The starting design was a 65-residue minibinder that lay against a DUF736 domain-containing protein from Maritalea myrionectae.

Target sequence: MTNEPNIIRFESAEIIGSKGEGRLATLTFDELIFAEPVNSDNEKAPTHQLFANSPRGARVQIGAIWQRENQKGEPYLSITIPQLHFRANLGKAAGQDEQEVQAIIPWNS

Starting binder: MEEFLRSHSRAELEVVLELLVRMIPELNREIARNGGKLTDKQIDAMVILYDAFEAVDDYLRRQAQ

Predicted complex (target, then binder):
């Protein structure tokens, strides 16, 4: 649900290539966010651009979602929003079986 | 990249982060002029800027541990 803090729901279980909508809530930022998939042959490209709406409704690019690999070589999706110094992983939301529903899990900082 | 990071103080690297953060809005304005579609050169720029930001940020987080 878009009202649930730190949840982003994608339109498809195949998250890469699908749009997402959610809410990012921190002590200093609490807004709806939107993920738009990037279509590119470049393997290094981000999987998504991230947007938020300005107070008057302009869509502003705030960051990106990237596919990264952990130390075991397993892929995961991460969010970087540089202007907020915010980094997070996407992961399975508690109590959810749907792959489309992802928790925004902030890094410890 | 590691040699660069190790040869600079925390304060100097935080300036680097600030500069990288300032460059991203410039890129975003260029993308907006292109109707929101990313060109190959814009994707390359995103990759470089975010890679640099994350590398410096990762290093600083390790030093704070």
């Amino acid at each position: 649900m878009t009202n649930e803090p730190n949840i982003i729901r994608f339109e498809s279980a195949e998250i890469i290539g699908s749009k997402g909508e959610g809410r990012l809530a921190t002590l200093t930022f609490d807004e709806l966010i939107f993920a738009e998939p990037v279509n590119s042959d470049n393997e290094k490209a981000p999987t998504h651009q991230l947007f938020a709406n300005s107070p008057r409704g302009a869509r502003v690019q705030i960051g990106a979602i990237w596919q990264r690999e952990n130390q075991k070589g397993e892929p995961y999706l991460s969010i970087t929003i540089p202007q907020l110094h915010f980094r997070a992983n996407l992961g399975k939301a508690a109590g959810q079986d749907e792959q489309e529903v992802q928790a925004i899990i902030p890094w410890n900082s | 990249m590691e040699e660069f990071l190790r040869s600079h103080s925390r304060a100097e690297l935080e300036v680097v982060l600030e500069l990288l953060v300032r460059m991203i809005p410039e890129l975003n304005r260029e993308i907006a002029r292109n109707g929101g579609k990313l060109t190959d050169k814009q994707i390359d720029a995103m990759v470089i800027l975010y890679d640099a930001f994350e590398a410096v940020d990762d290093y600083l987080r390790r030093q704070a541990q």

The binder's third helix supplied most of the interface, placing Tyr50 and Phe53 near the target's Thr80 and Pro82 and acidic side chains against the target's Arg68 and Arg87. Its second helix and the following loop made further contacts. All structures and binding effects described here were computed, not measured. Each trial was compared with the parent, the best design up to that point.

Trial 1 made the replacement Met46→Tyr, where methionine had rested on target Pro46. Predicted binding was reduced. The tyrosine hydrogen-bonded to target Gln49 and Gln61 and touched Trp66, but left Pro46. A rigid ring may have fitted this space less well than a flexible chain.

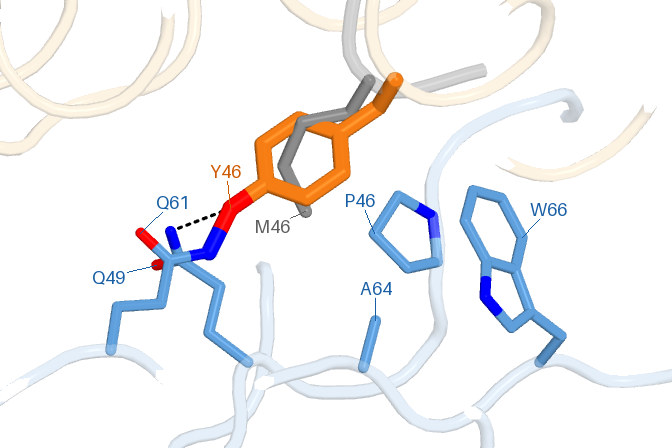
Met46→Tyr near target Pro46, Gln49, Gln61 and Trp66, with the old side chain gray, the new one orange and target residues blue. In every panel, a dashed line is a polar contact in that particular model; a bond that most other predictions lack is treated as absent in the text.

In trial 2, Asn28→Phe removed an amide that hydrogen-bonded to the backbone of target Gln61. Predicted binding was essentially unchanged. The ring lay along target Gln61, Ile62 and Gly63, so broader packing probably offset the lost bond.

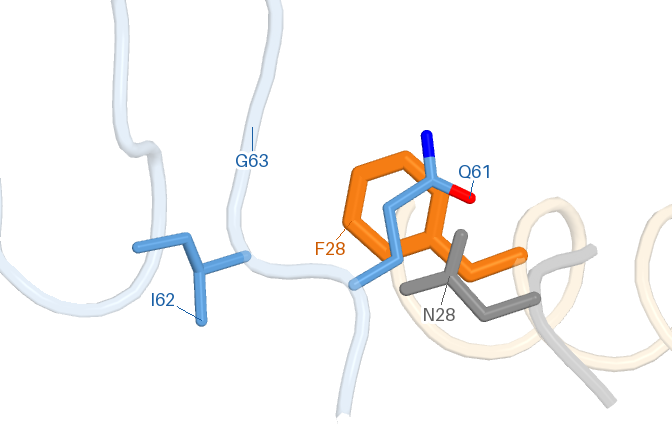
Asn28→Phe beside target Gln61, Ile62 and Gly63.

Trial 3, Val21→Ala, shortened a side chain that touched target Pro82 and Gln83. The change made little difference to predicted binding. Alanine still reached Pro82 and binder Pro25 took up contact with Gln83, suggesting that valine's extra bulk was dispensable.

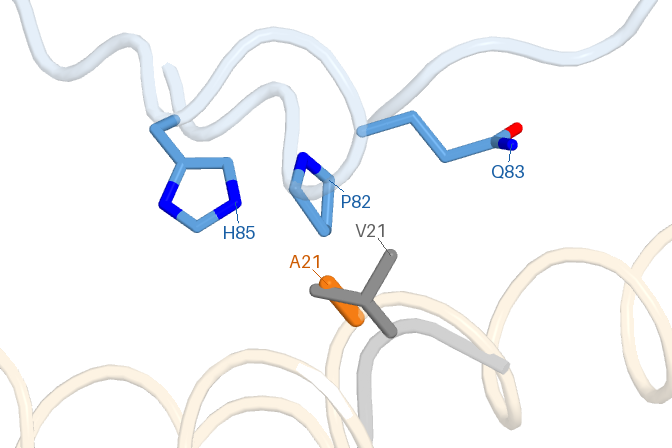
Val21→Ala near target Pro82, Gln83 and His85.

Binder Val47 sat against target Lys44 and Trp66, and trial 4 tested Val47→Ile. The replacement was predicted to stabilize the complex and was carried forward. Isoleucine kept both partners and also reached target Ala45. Its extra carbon probably filled spare room while preserving the branched, nonpolar character.

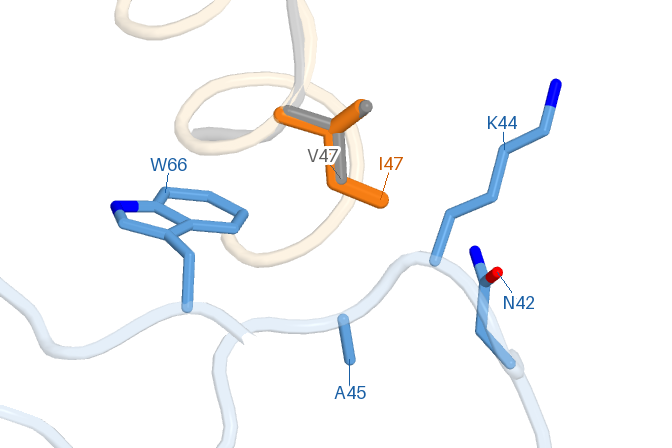
Val47→Ile among target Asn42, Lys44, Ala45 and Trp66.

Trial 5 combined Asn28→Phe, again at target Gln61, with Glu54→His. The glutamate had formed salt bridges with target Arg68 and Arg87 and a hydrogen bond with Thr80. Predicted binding stayed about level. Phe28 packed as before, while histidine kept the Thr80 bond and lay against target Trp66 and Arg87. Binder Asp58 replaced Asp51 as a partner for Arg68, so packing and rearranged charge pairs may have compensated.

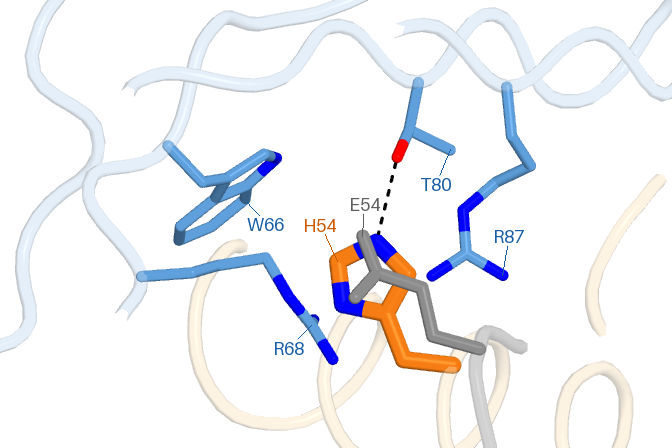
Glu54→His with target Trp66, Arg68, Thr80 and Arg87.

Trial 6 paired Tyr50→Asn with Asp58→Glu. The tyrosine had covered target Gly63, Ala64, Trp66, Thr80 and Pro82, and the aspartate had paired with Arg87. Predicted binding was greatly reduced. Asparagine hydrogen-bonded to Trp66 and Thr80 but left the rest of the patch. Since Glu58 kept its salt bridge, loss of the ring was the likelier cause.

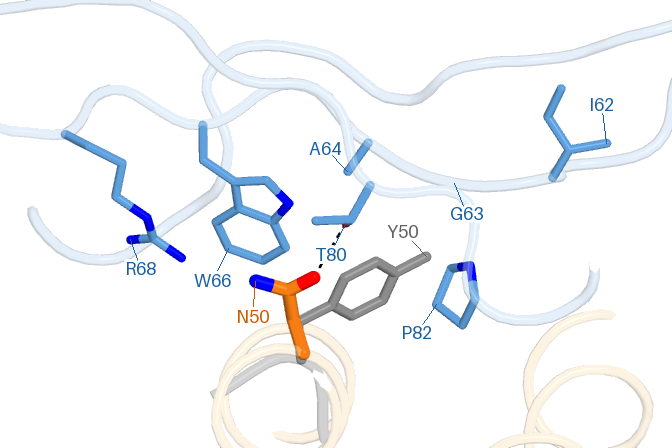
Tyr50→Asn near target Gly63, Ala64, Trp66, Thr80 and Pro82.

In trial 7, Ile31→Tyr altered a residue that grazed target Gln49 and Gln61, and Phe53→Val one that lay on Thr80 and Pro82. Together they were predicted to destabilize the complex severely. Tyr31 gained packing against target Gln49 and Phe51, but Val53 scarcely reached Pro82. Valine may have left a gap, although either replacement could have contributed.

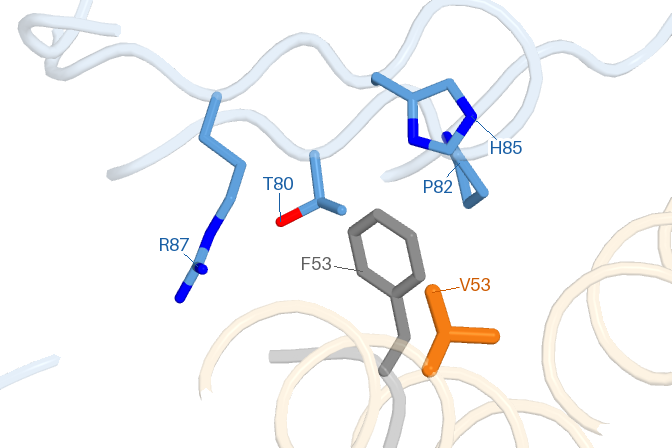
Phe53→Val near target Thr80, Pro82 and His85.

Trial 8, Tyr50→Glu with Phe53→Leu, exchanged both rings that shared target Thr80 and Pro82. A large reduction in predicted binding followed. Glutamate bonded to Thr80 and paired with target Arg68, which binder Asp51 released, while leucine touched only Pro82. The new polar contacts apparently could not substitute for broad aromatic packing.

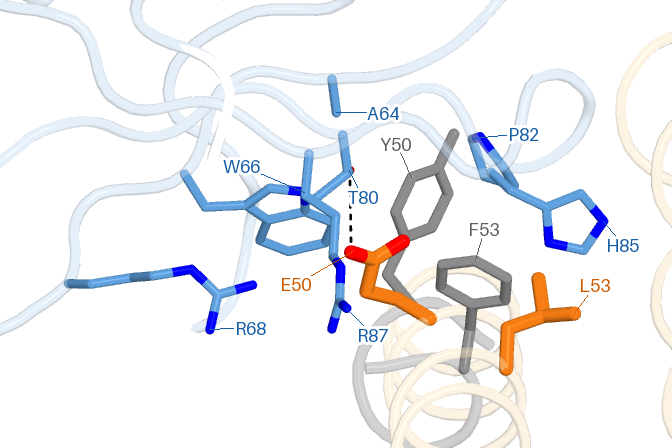
Tyr50→Glu and Phe53→Leu near target Trp66, Arg68, Thr80 and Pro82.

Asp57→His, in trial 9, removed a salt bridge to target Arg87. Predicted binding hardly moved. Histidine leaned on target His85 and hydrogen-bonded to its backbone. Binder Glu54 and Asp58 still engaged Arg87, which may have made another acid unnecessary.

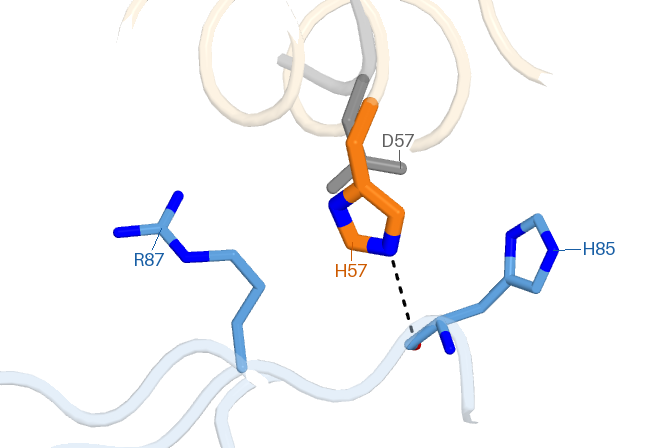
Asp57→His beside target His85 and Arg87.

Trial 10 joined Val21→Ser, at the contact with target Pro82 and Gln83, to Asp51→Trp, at a salt bridge with Arg68. The pair reduced predicted binding. Serine still touched Pro82, whereas tryptophan found no lasting partner. Because alanine had been tolerated at position 21, the cost plausibly came from serine's polarity or from losing the charge pair with nothing in return.

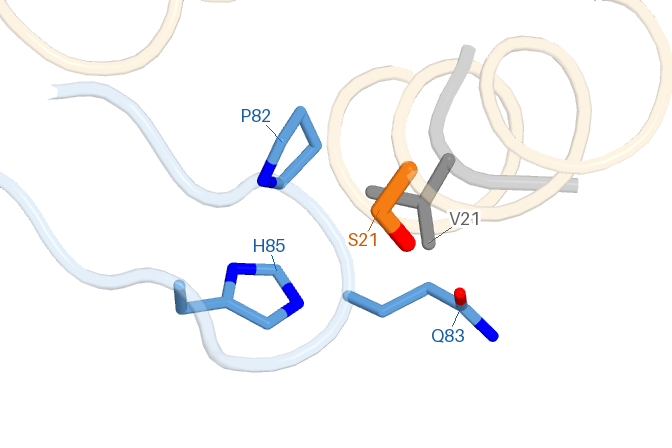
Val21→Ser near target Pro82, Gln83 and His85.

Trial 11 introduced Gly36→Pro in the binder's loop, where glycine only brushed target Gln49. This was predicted to destabilize the complex. Proline made the same faint contact, so contacts did not explain the result. The loop may have needed backbone angles that glycine adopts easily.

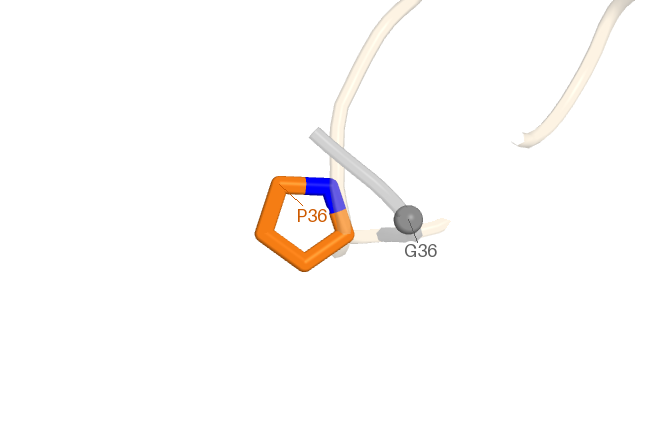
Gly36→Pro, with no target residue close enough to be drawn.

Trial 12 made Leu17→Arg and Phe53→Tyr. Leucine had touched target His85, and phenylalanine Thr80 and Pro82. Predicted binding improved, and both replacements entered the parent. Arginine only skimmed His85, while tyrosine kept the ring's packing and added a hydrogen bond to that histidine. The hydroxyl offered a likely explanation, though neither replacement was tested alone.

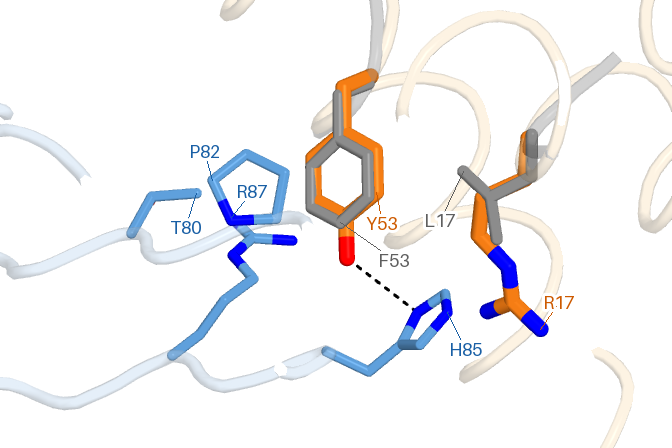
Phe53→Tyr and Leu17→Arg near target Thr80, Pro82 and His85.

In trial 13, Tyr50→Glu took the ring off the patch around target Trp66, and Glu54→Gly removed a partner of Arg68, Thr80 and Arg87. Predicted binding fell sharply. Glu50 bonded to Arg68 and Thr80 and touched Trp66 but missed Gly63, Ala64 and Pro82, while glycine made almost no contact. Lost packing and glycine's tendency to weaken helices could both have mattered.

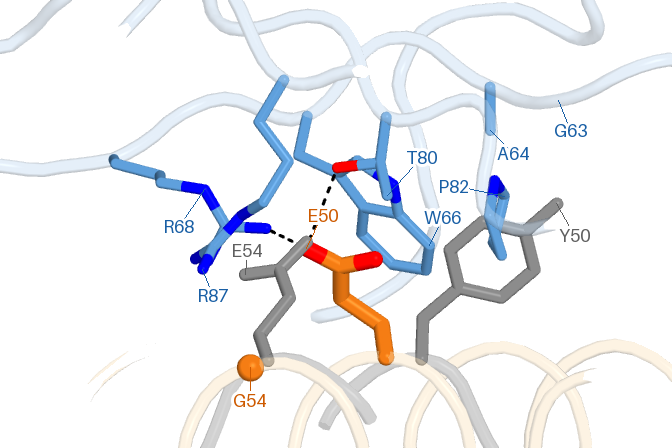
Tyr50→Glu and Glu54→Gly near target Trp66, Arg68, Thr80 and Arg87.

Trial 14 returned to the loop glycine near target Gln49 with Gly36→Glu. Predicted binding was reduced, and glutamate made no persistent contact. That two such different residues were both unfavorable suggested a backbone preference for glycine.

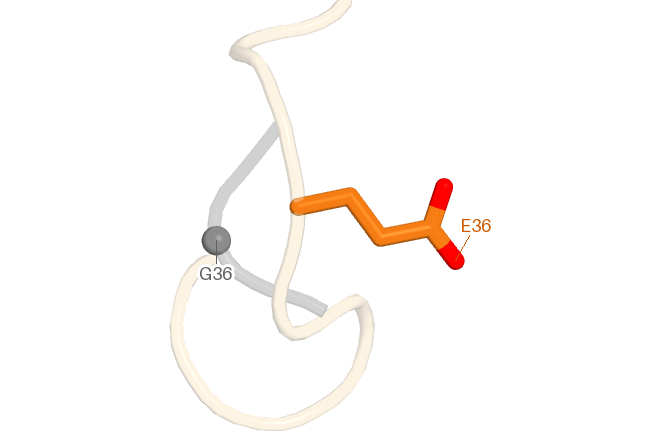
Gly36→Glu, with no target residue near enough to appear.

Trial 15 combined Glu18→Phe, at a marginal contact with target His85, and Asp58→Ile, at a salt bridge with Arg87. The combination was predicted to destabilize the complex strongly. Phenylalanine found no stable contact, isoleucine merely rested on Arg87, and binder Glu54 also lost its bridge to that arginine. Poorer compensation of the positive charge was a probable contributor.

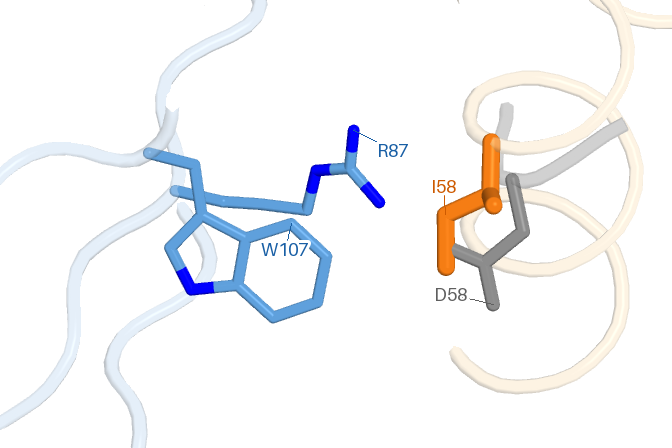
Asp58→Ile near target Arg87 and Trp107.

Trial 16 tested Pro25→Asn and Tyr50→Phe. Proline had touched target Gln83, and tyrosine had spanned the patch from Gly63 to Pro82. Predicted binding was improved, and the pair was retained. Phenylalanine kept all the ring's partners, while asparagine drew back from Gln83. Elsewhere, binder Asn28 gained a hydrogen bond to target Gln61, and the binder's Gly36 backbone gained one to target Gln49. Removing a helical proline or shedding a hydroxyl that made no bond to the target could each have helped.

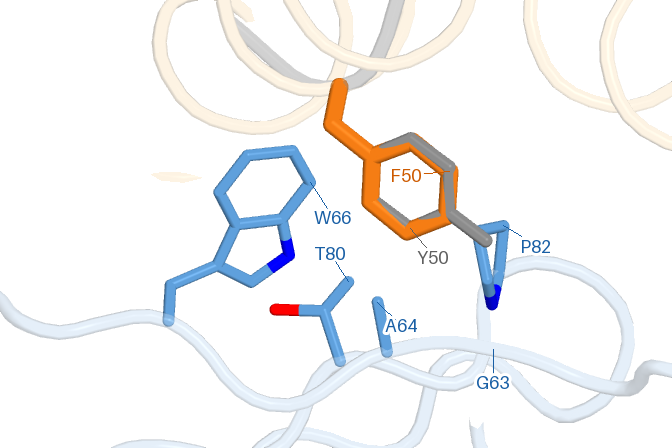
Tyr50→Phe against target Gly63, Ala64, Trp66, Thr80 and Pro82.

Gln63→Arg, in trial 17, changed a binder residue with no regular target contact. Predicted binding was effectively unchanged. Arginine made none either, as expected for a position outside the interface.

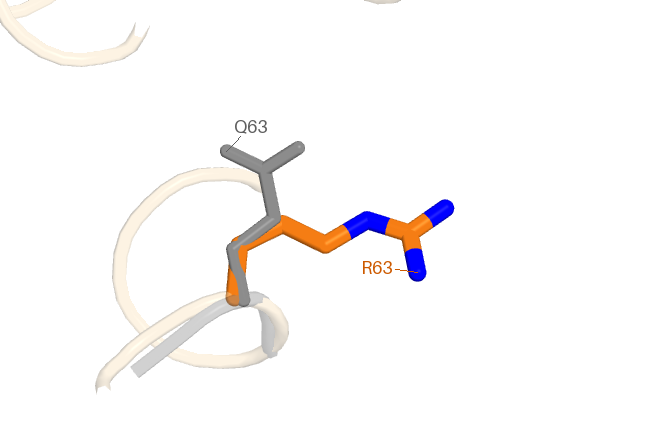
Gln63→Arg, with no target residue within drawing range.

Trial 18 made Arg17→Tyr and Leu38→Phe, where arginine now lay on target His85 and leucine on target Val38 and Gln49. The result was reduced predicted binding. Both rings kept those partners, and Tyr17 added a hydrogen bond to His85. However, binder Gly36 lost its bond to Gln49 and binder Met46 left target Gln61, so the larger Phe38 may have displaced the loop.

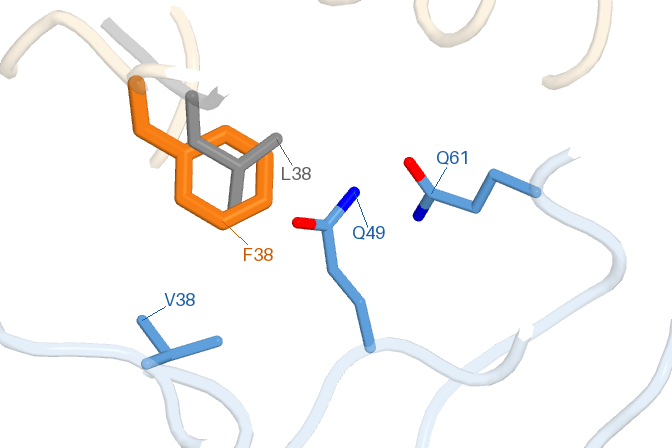
Leu38→Phe near target Val38, Gln49 and Gln61.

Trial 19 tested Leu38→Pro at the same contact with target Val38 and Gln49. Predicted binding remained much the same. Proline touched only Gln49, suggesting that the contact with Val38 was not essential.

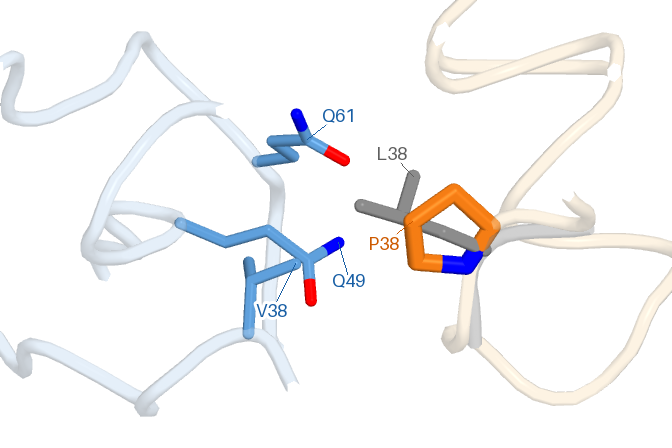
Leu38→Pro beside target Val38, Gln49 and Gln61.

The best design was therefore that of trial 16, carrying Leu17→Arg, Pro25→Asn, Val47→Ile, Tyr50→Phe and Phe53→Tyr. Its predicted binding was greatly improved over the start, and its interface was modelled with confidence.

Final binder: MEEFLRSHSRAELEVVRELLVRMINELNREIARNGGKLTDKQIDAMIILFDAYEAVDDYLRRQAQ

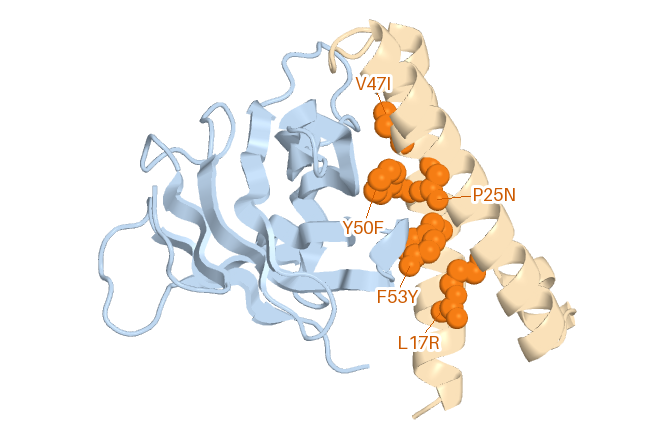
The final complex, with the target pale blue, the binder pale orange and side chains that differ from the start as orange spheres.

Overall, the predictions favored an aromatic center on the binder's third helix: Phe50 over target Gly63, Ala64, Trp66, Thr80 and Pro82, and Tyr53 on Thr80 and Pro82 with a hydrogen bond to His85. Beside it, they favored the branched, nonpolar Ile47 against target Lys44, Ala45 and Trp66. Acids at binder positions 51, 54 and 58 complemented target Arg68 and Arg87, although histidine was tolerated at 54, and also at 57, where it made other contacts. Glycine was preferred at binder position 36, while positions 21, 28 and 63 allowed some variation. The predictions disfavored designs that lost the ring at 50 or 53, placed bulky nonpolar residues at 51 or 58, or put an aromatic residue at 38 or 46, though of these only the replacement at 46 was tested alone.